Substitutions in a minibinder against a PKD domain protein

The target was a PKD domain-containing protein from Methanofollis tationis, possibly a single domain of it: MYKKEAALSEIRRYAQDIPTAHFTANTTTGPAPLTVQFTDTGTIENAAAWRWDFGNGFLSKVRNPLFTYHGAGAYNVSLTVTDAENRTWKTVQENYITVT

The starting design was a 92-residue minibinder: DKKGSMSITQEGNDKNGKEITIKYVMNADGTVEVIIVDSNGKLIRKKFDFSKEEREMLIEIYEEQLKKAEKESDDEKEIVQLKILIKVLKQL

Predicted complex (target, then binder):
Amino acid sequence: MYKKEAALSEIRRYAQDIPTAHFTANTTTGPAPLTVQFTDTGTIENAAAWRWDFGNGFLSKVRNPLFTYHGAGAYNVSLTVTDAENRTWKTVQENYITVT
Amino acid sequence: DKKGSMSITQEGNDKNGKEITIKYVMNADGTVEVIIVDSNGKLIRKKFDFSKEEREMLIEIYEEQLKKAEKESDDEKEIVQLKILIKVLKQL
Repeated sequence: MYKKEAALSEIRRYAQDIPTAHFTANTTTGPAPLTVQFTDTGTIENAAAWRWDFGNGFLSKVRNPLFTYHGAGAYNVSLTVTDAENRTWKTVQENYITVT
Repeated sequence: DKKGSMSITQEGNDKNGKEITIKYVMNADGTVEVIIVDSNGKLIRKKFDFSKEEREMLIEIYEEQLKKAEKESDDEKEIVQLKILIKVLKQL
């Protein structure tokens, strides 16, 4: 157990030196139509632009979008954040939304 | 109830502006794989086969660290990374 914890902590320390795009949702599973509030929870200093891909062909530039899925399926969701220096950070959560 | 694998992939830049990728794969068999492509393009891969008891213990440890960091630390990156690891462990 201590070896596994030490190895995972090494990964954590490596990752925490990196600004991170991240997001959460108020719900990730439900019957269609499923309305989801996505929230930017990342750590990008001087974030200037947001681009969401909801996994079904629709996109948004709203920082914390409210989006409704009408089709059943599992969807990958991504957030790309662009800072004031025009650098990008992207987080993809695979199969994040399941609509039944 | 479908038990497919899930993943979180983070693409970004290290402190020197060089590209880096970190991927967490939460497999249906209860294993977690962490894959890093570092700033030199080197692939680092670690696979963890946590028992239920080990996951519960690690979650408790990391939640205590998170509580302390939220109370005492200005380091938002530490807080987010703790939350990611806790979510990864709880996914299983």

The binder's first strand paired with the target strand running from Thr88 to Glu94. Its sheet and two helices gathered around the target's helical stretch from Lys4 to Gln16, and its second helix also reached the target loops bearing Thr20, His22 and Thr43. All structures and binding outcomes here came from computation, not from experiments. Each variant was made from the baseline, the best design up to that point, and compared with it.

Phe48Tyr, in the binder's fourth strand, was predicted to be tolerated. The phenylalanine had rested against the target's Ala7, Leu8 and Ile11. Tyrosine kept the first two and hydrogen bonded to the Ala7 backbone, but lost Ile11. The hydroxyl apparently traded a nonpolar contact for a polar one with no net benefit, and the baseline stayed.

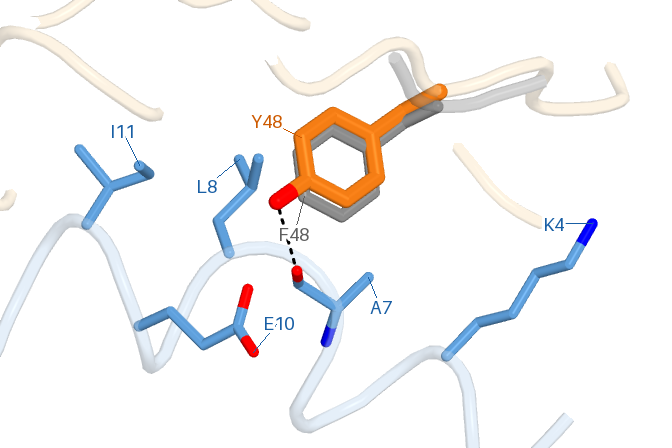
Phe48Tyr beside the target's Ala7, Leu8 and Ile11, with the old side chain in gray, the new one in orange and target residues in blue. These views use one predicted model apiece and draw its polar contacts as dashes; the description keeps to bonds found in a majority of the models.

Tyr62Pro with Gln81Asn left predicted affinity about level and was not kept. In the first helix, proline gave up the tyrosine's contact with the target's Leu8. In the second, Gln81 had touched the target's Ala15 and Gln16 and hydrogen bonded to Thr20, while the shorter asparagine held only Ala15, bonding to its backbone. A new salt bridge from binder Lys46 to target Glu10 may have offset these losses.

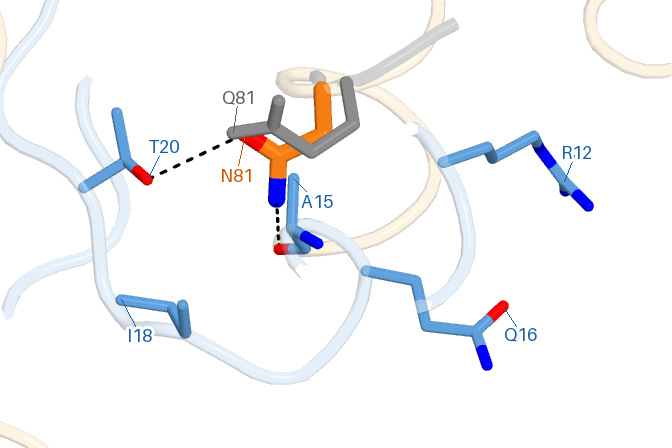
Gln81Asn near the target's Ala15, Gln16 and Thr20.

Ser7Pro with Glu78Asp came out behind in the prediction, with no reliable placement of the binder. Ser7, in the first strand, had paired backbone to backbone with the target's Glu94, and Glu78, in the second helix, had leaned on the target's Gln16. Proline lacks the amide hydrogen used in strand pairing, which made it a plausible cause, though the shortened acid could also have contributed.

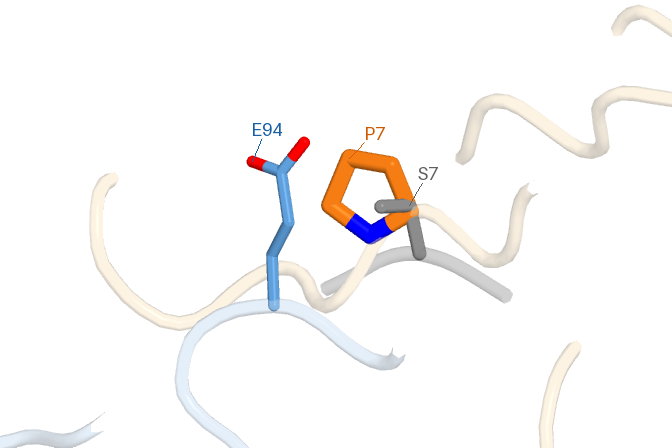
Ser7Pro next to the target's Glu94.

Asn13Leu, further along the first strand, was predicted to be advantageous. Asparagine had touched the target's Trp89 and hydrogen bonded to the backbone of Thr88. Leucine lay against both Arg87 and Trp89, and its backbone bonded to Trp89. A nonpolar side chain probably suited the indole ring and the hydrocarbon stem of the arginine better than an amide did. This variant became the baseline.

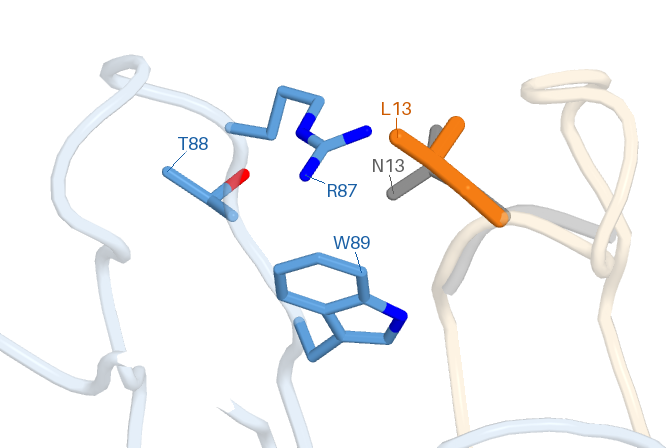
Asn13Leu with the target's Arg87, Thr88 and Trp89.

Asp14Ser with Ile84Val was a much poorer predicted binder. Position 14, in the first strand, had no lasting target contact in either form, and the smaller valine in the second helix still met the target's His22. Elsewhere, binder Gln10, Gln81 and Leu85 lost touch with target Thr91, Gln16 and Leu8, respectively, while other contacts formed. These shifts did not readily explain so large a drop.

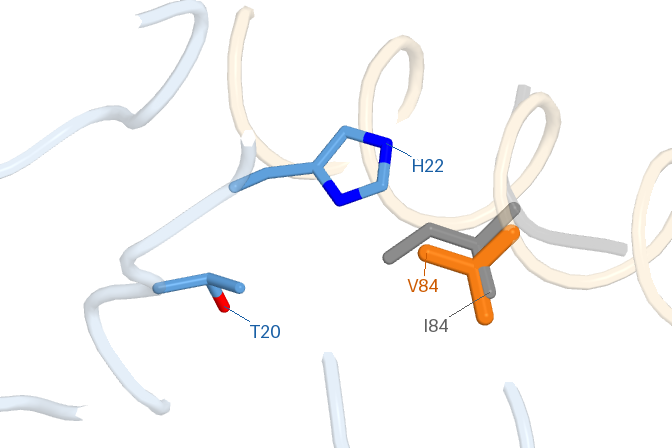
Ile84Val near the target's Thr20 and His22.

Leu82Tyr made little difference to the prediction and was set aside. Both side chains reached from the second helix to the target's Arg12, although binder Gln65 lost its hydrogen bond to that arginine. The position seemed to have room for a ring without profiting from one.

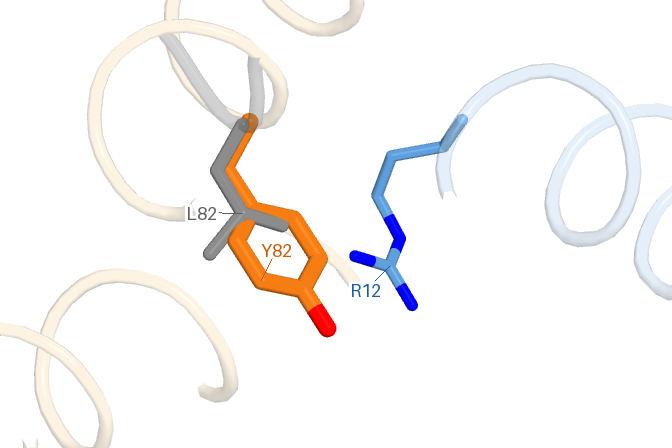
Leu82Tyr against the target's Arg12.

Predicted affinity was far lower for Phe48Leu with Glu54Leu, and the model found no trustworthy arrangement of the complex. In the baseline, Phe48 had covered the target's Lys4, Ala7, Leu8 and Ile11, while Glu54, in the first helix, had touched the target's Met1 and formed a salt bridge with Lys4. Losing a broad ring and a complementary charge together probably undermined this end of the site, but their shares could not be separated.

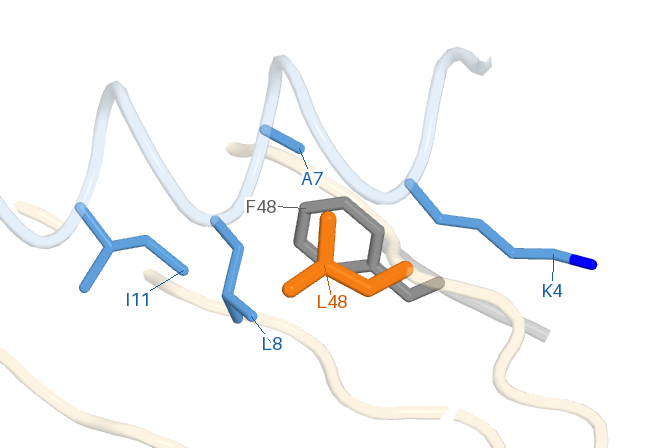
Phe48Leu among the target's Lys4, Ala7, Leu8 and Ile11.

Glu78Gln was predicted to be neutral, leaving the baseline in place. Acid and amide alike only grazed the target's Arg12 and Gln16, so the negative charge appeared to matter little in this design.

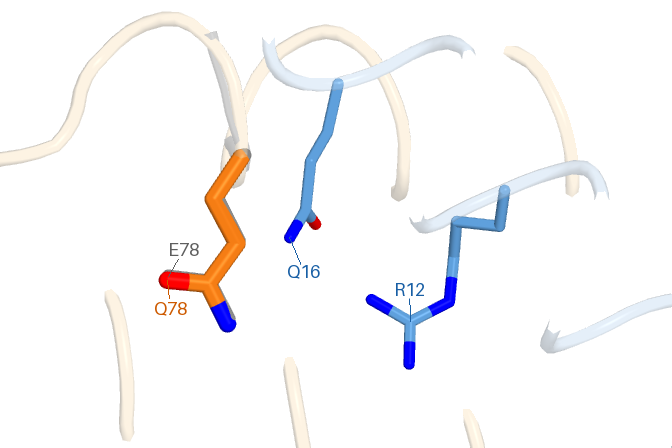
Glu78Gln near the target's Arg12 and Gln16.

Ile36Trp with Val80Asn was expected to be a much weaker binder. In the third strand, tryptophan retained the isoleucine's contacts with the target's Ile11 and Tyr14, but binder Ile22 lost target Ala15. In the second helix, asparagine exchanged the valine's packing against the target's His22 and Thr43 for a hydrogen bond to the Thr41 backbone. Crowding by the large ring, the loss of nonpolar contact, or both may have been responsible.

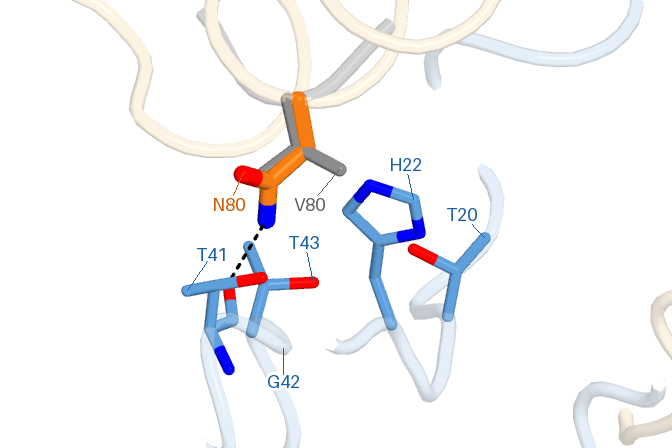
Val80Asn with the target's His22, Thr41 and Thr43.

Glu11Ser with Gln81Leu came out ahead in the prediction and became the baseline. Serine preserved the first strand's backbone pairing with the target's Lys90. Leucine dropped the glutamine's hydrogen bond to target Thr20, but kept Ala15 and Gln16 and added Arg12. It may have fitted the small alanine and the stems of its neighbours better than a polar group, although the serine could equally have contributed to the gain.

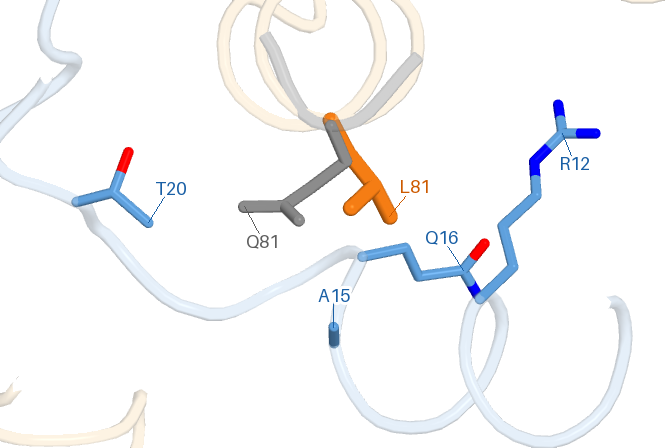
Gln81Leu beside the target's Arg12, Ala15, Gln16 and Thr20.

Met57Leu with Leu81Phe was predicted to be damaging. In the first helix, leucine only brushed the target's Met1, where methionine had packed against it. Phenylalanine at 81 reached target Ile11 but let go of Gln16, and binder Leu13 and Lys77 lost some of their contacts. The ring may have been bulky enough to shift the binder, though the looser fit at Met1 was another candidate.

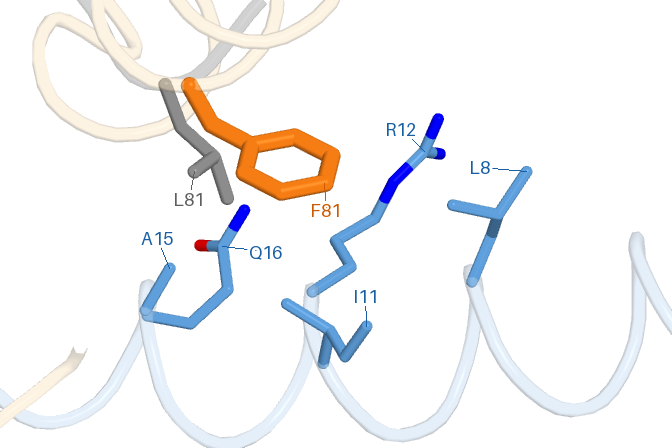
Leu81Phe among the target's Ile11, Arg12, Ala15 and Gln16.

Val32Phe with Glu76Lys was a better predicted binder, and both substitutions were carried forward. Valine in the third strand had made no steady contact with the target, whereas phenylalanine extended to its Leu8. Position 76, in the second helix, scarcely met the target's Thr43 with either charge. New hydrophobic packing was the more visible explanation, but an effect of the charge reversal could not be excluded.

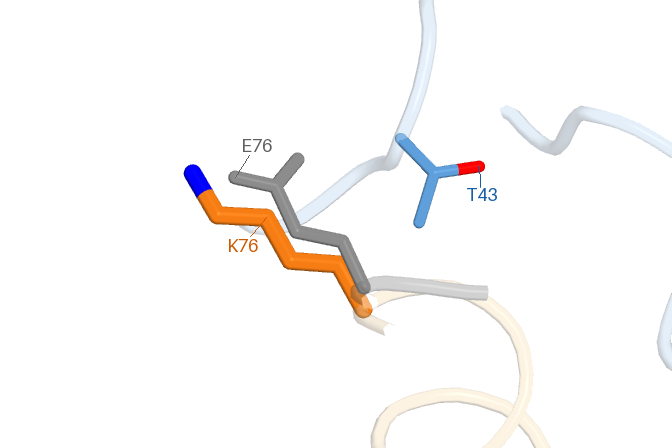
Glu76Lys near the target's Thr43.

Lys46Ile, in the fourth strand, gave about the same predicted affinity and was not adopted. Both residues rested on the target's Ile11, suggesting that the lysine's hydrocarbon stem already supplied the nonpolar surface needed there.

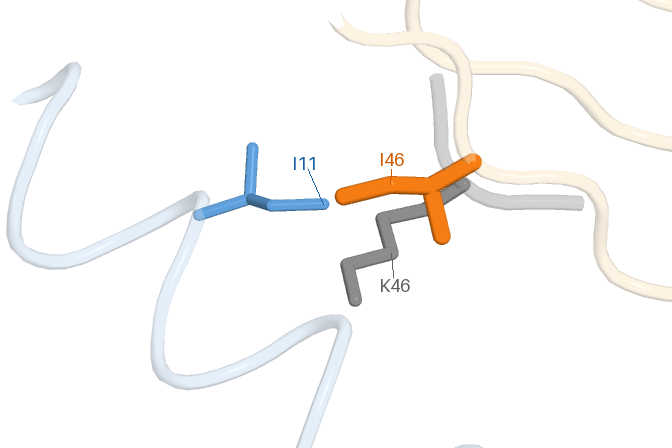
Lys46Ile against the target's Ile11.

Ile20Lys with Glu54Asp was expected to be a weaker binder. In the second strand, lysine still touched the target's Tyr14 and Ile18, but brought a charge to a largely nonpolar patch. Aspartate kept the salt bridge to target Lys4 while losing the glutamate's packing against it, and binder Phe48 also lost that lysine. Either the misplaced charge or the shorter reach could have accounted for the decline.

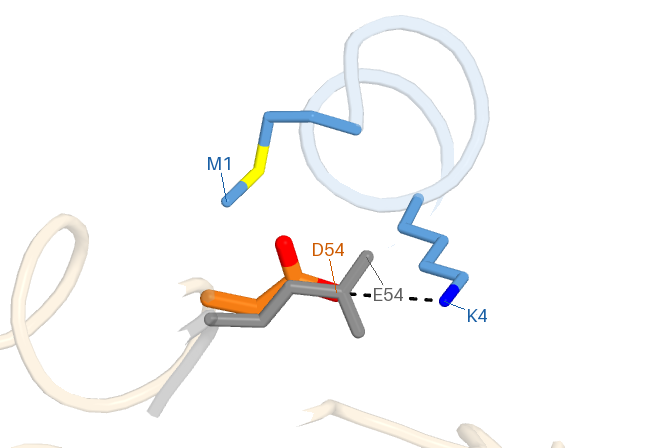
Glu54Asp with the target's Met1 and Lys4.

Gly12Ile with Asp49Trp fell far behind in the prediction. In the first strand, isoleucine packed against the target's Ile18 and Trp89, where glycine had made only glancing contact. However, neighbouring Leu13 lost its hold on target Arg87 and Trp89, pairing with the Thr88 backbone instead. Loop position 49 kept its backbone hydrogen bond to target Lys4. The added bulk at 12 may have displaced the strand's end, though the tryptophan was not tested separately.

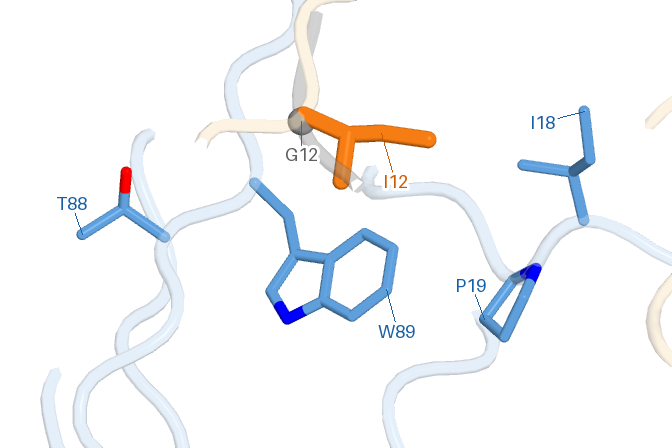
Gly12Ile near the target's Ile18, Thr88 and Trp89.

Ser11Pro with Glu78Asp was predicted to be severely damaging, and the binder's position on the target became uncertain. Ser11 had paired with the backbone of the target's Lys90, and in this baseline Glu78 had formed a salt bridge with the target's Arg12. Proline probably interrupted the strand pairing. Both prolines tried in this strand came with Glu78Asp, however, so the aspartate remained a possible cause.

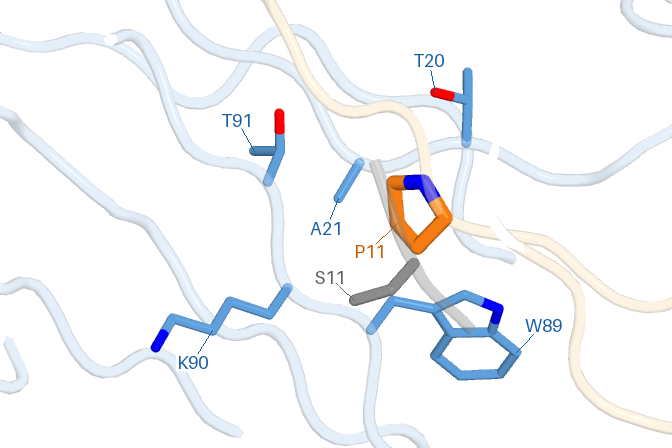
Ser11Pro alongside the target's Trp89, Lys90 and Thr91.

Predicted affinity was lower with Ser11Asp and Lys77Trp. Aspartate maintained the backbone pairing with target Lys90. In the second helix, Lys77 had lain along the target's Asp17, Ile18, Pro19 and Thr43, and tryptophan lost Pro19 while hydrogen bonding to the Ile18 backbone. A flexible, positive side chain may have suited this loop and its aspartate better, or an acid at 11 may have been unfavorable.

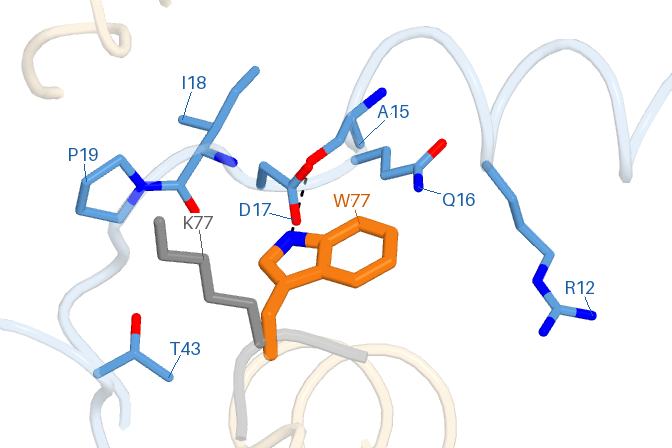
Lys77Trp with the target's Asp17, Ile18, Pro19 and Thr43.

Lys46Tyr was predicted to be tolerated, without displacing the baseline. Like lysine and isoleucine, tyrosine lay against the target's Ile11, which suggested that this position accepted quite different shapes as long as they offered some nonpolar surface.

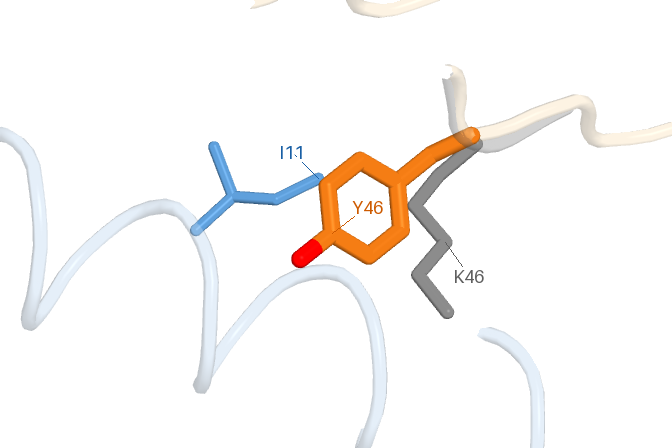
Lys46Tyr against the target's Ile11.

The best design overall carried Glu11Ser, Asn13Leu, Val32Phe, Glu76Lys and Gln81Leu. It was expected to be a much stronger binder than the starting design, and its interface was modelled with confidence. Its sequence was: DKKGSMSITQSGLDKNGKEITIKYVMNADGTFEVIIVDSNGKLIRKKFDFSKEEREMLIEIYEEQLKKAEKESDDKKEIVLLKILIKVLKQL

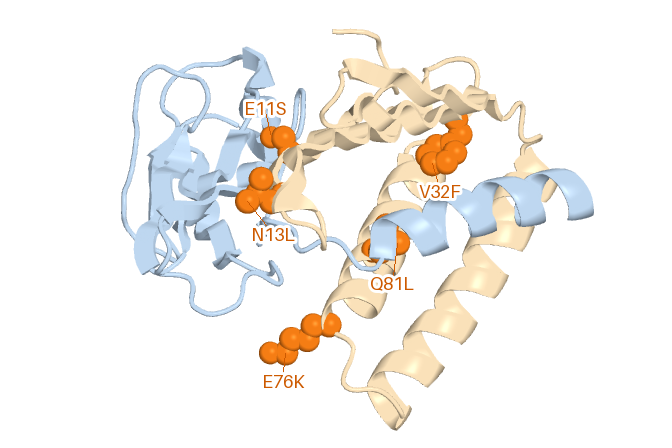
The final complex, with the target in pale blue, the binder in pale orange and the side chains that differ from the start as orange spheres.

The predictions favored a binder that paired an unbroken strand with the target's Lys90, Val92 and Glu94, through binder positions 11, 9 and 7. At the end of that strand they favored leucine at 13 against the target's Arg87 and Trp89, the only gain traced to a single substitution.

Around the target's helix, they favored nonpolar side chains of fitting size: an aromatic ring at binder position 48 over Ala7 and Leu8, phenylalanine at 32 reaching Leu8, leucine at 81 over Arg12, Ala15 and Gln16, and isoleucine at 20 beside Tyr14 and Ile18. The best design also kept Glu54 paired with target Lys4, Lys77 along the Asp17 loop, and Val80 and Ile84 against target His22. Binder positions 46 and 82 accepted other side chains, and 78 accepted glutamine.

The changes to avoid were less certain, because each came with a second substitution. The predictions went against variants with proline in the pairing strand, extra bulk at binder positions 12, 36, 77 or 81, a polar or charged group at 20 or 80, or a smaller side chain at 48, 54 or 84.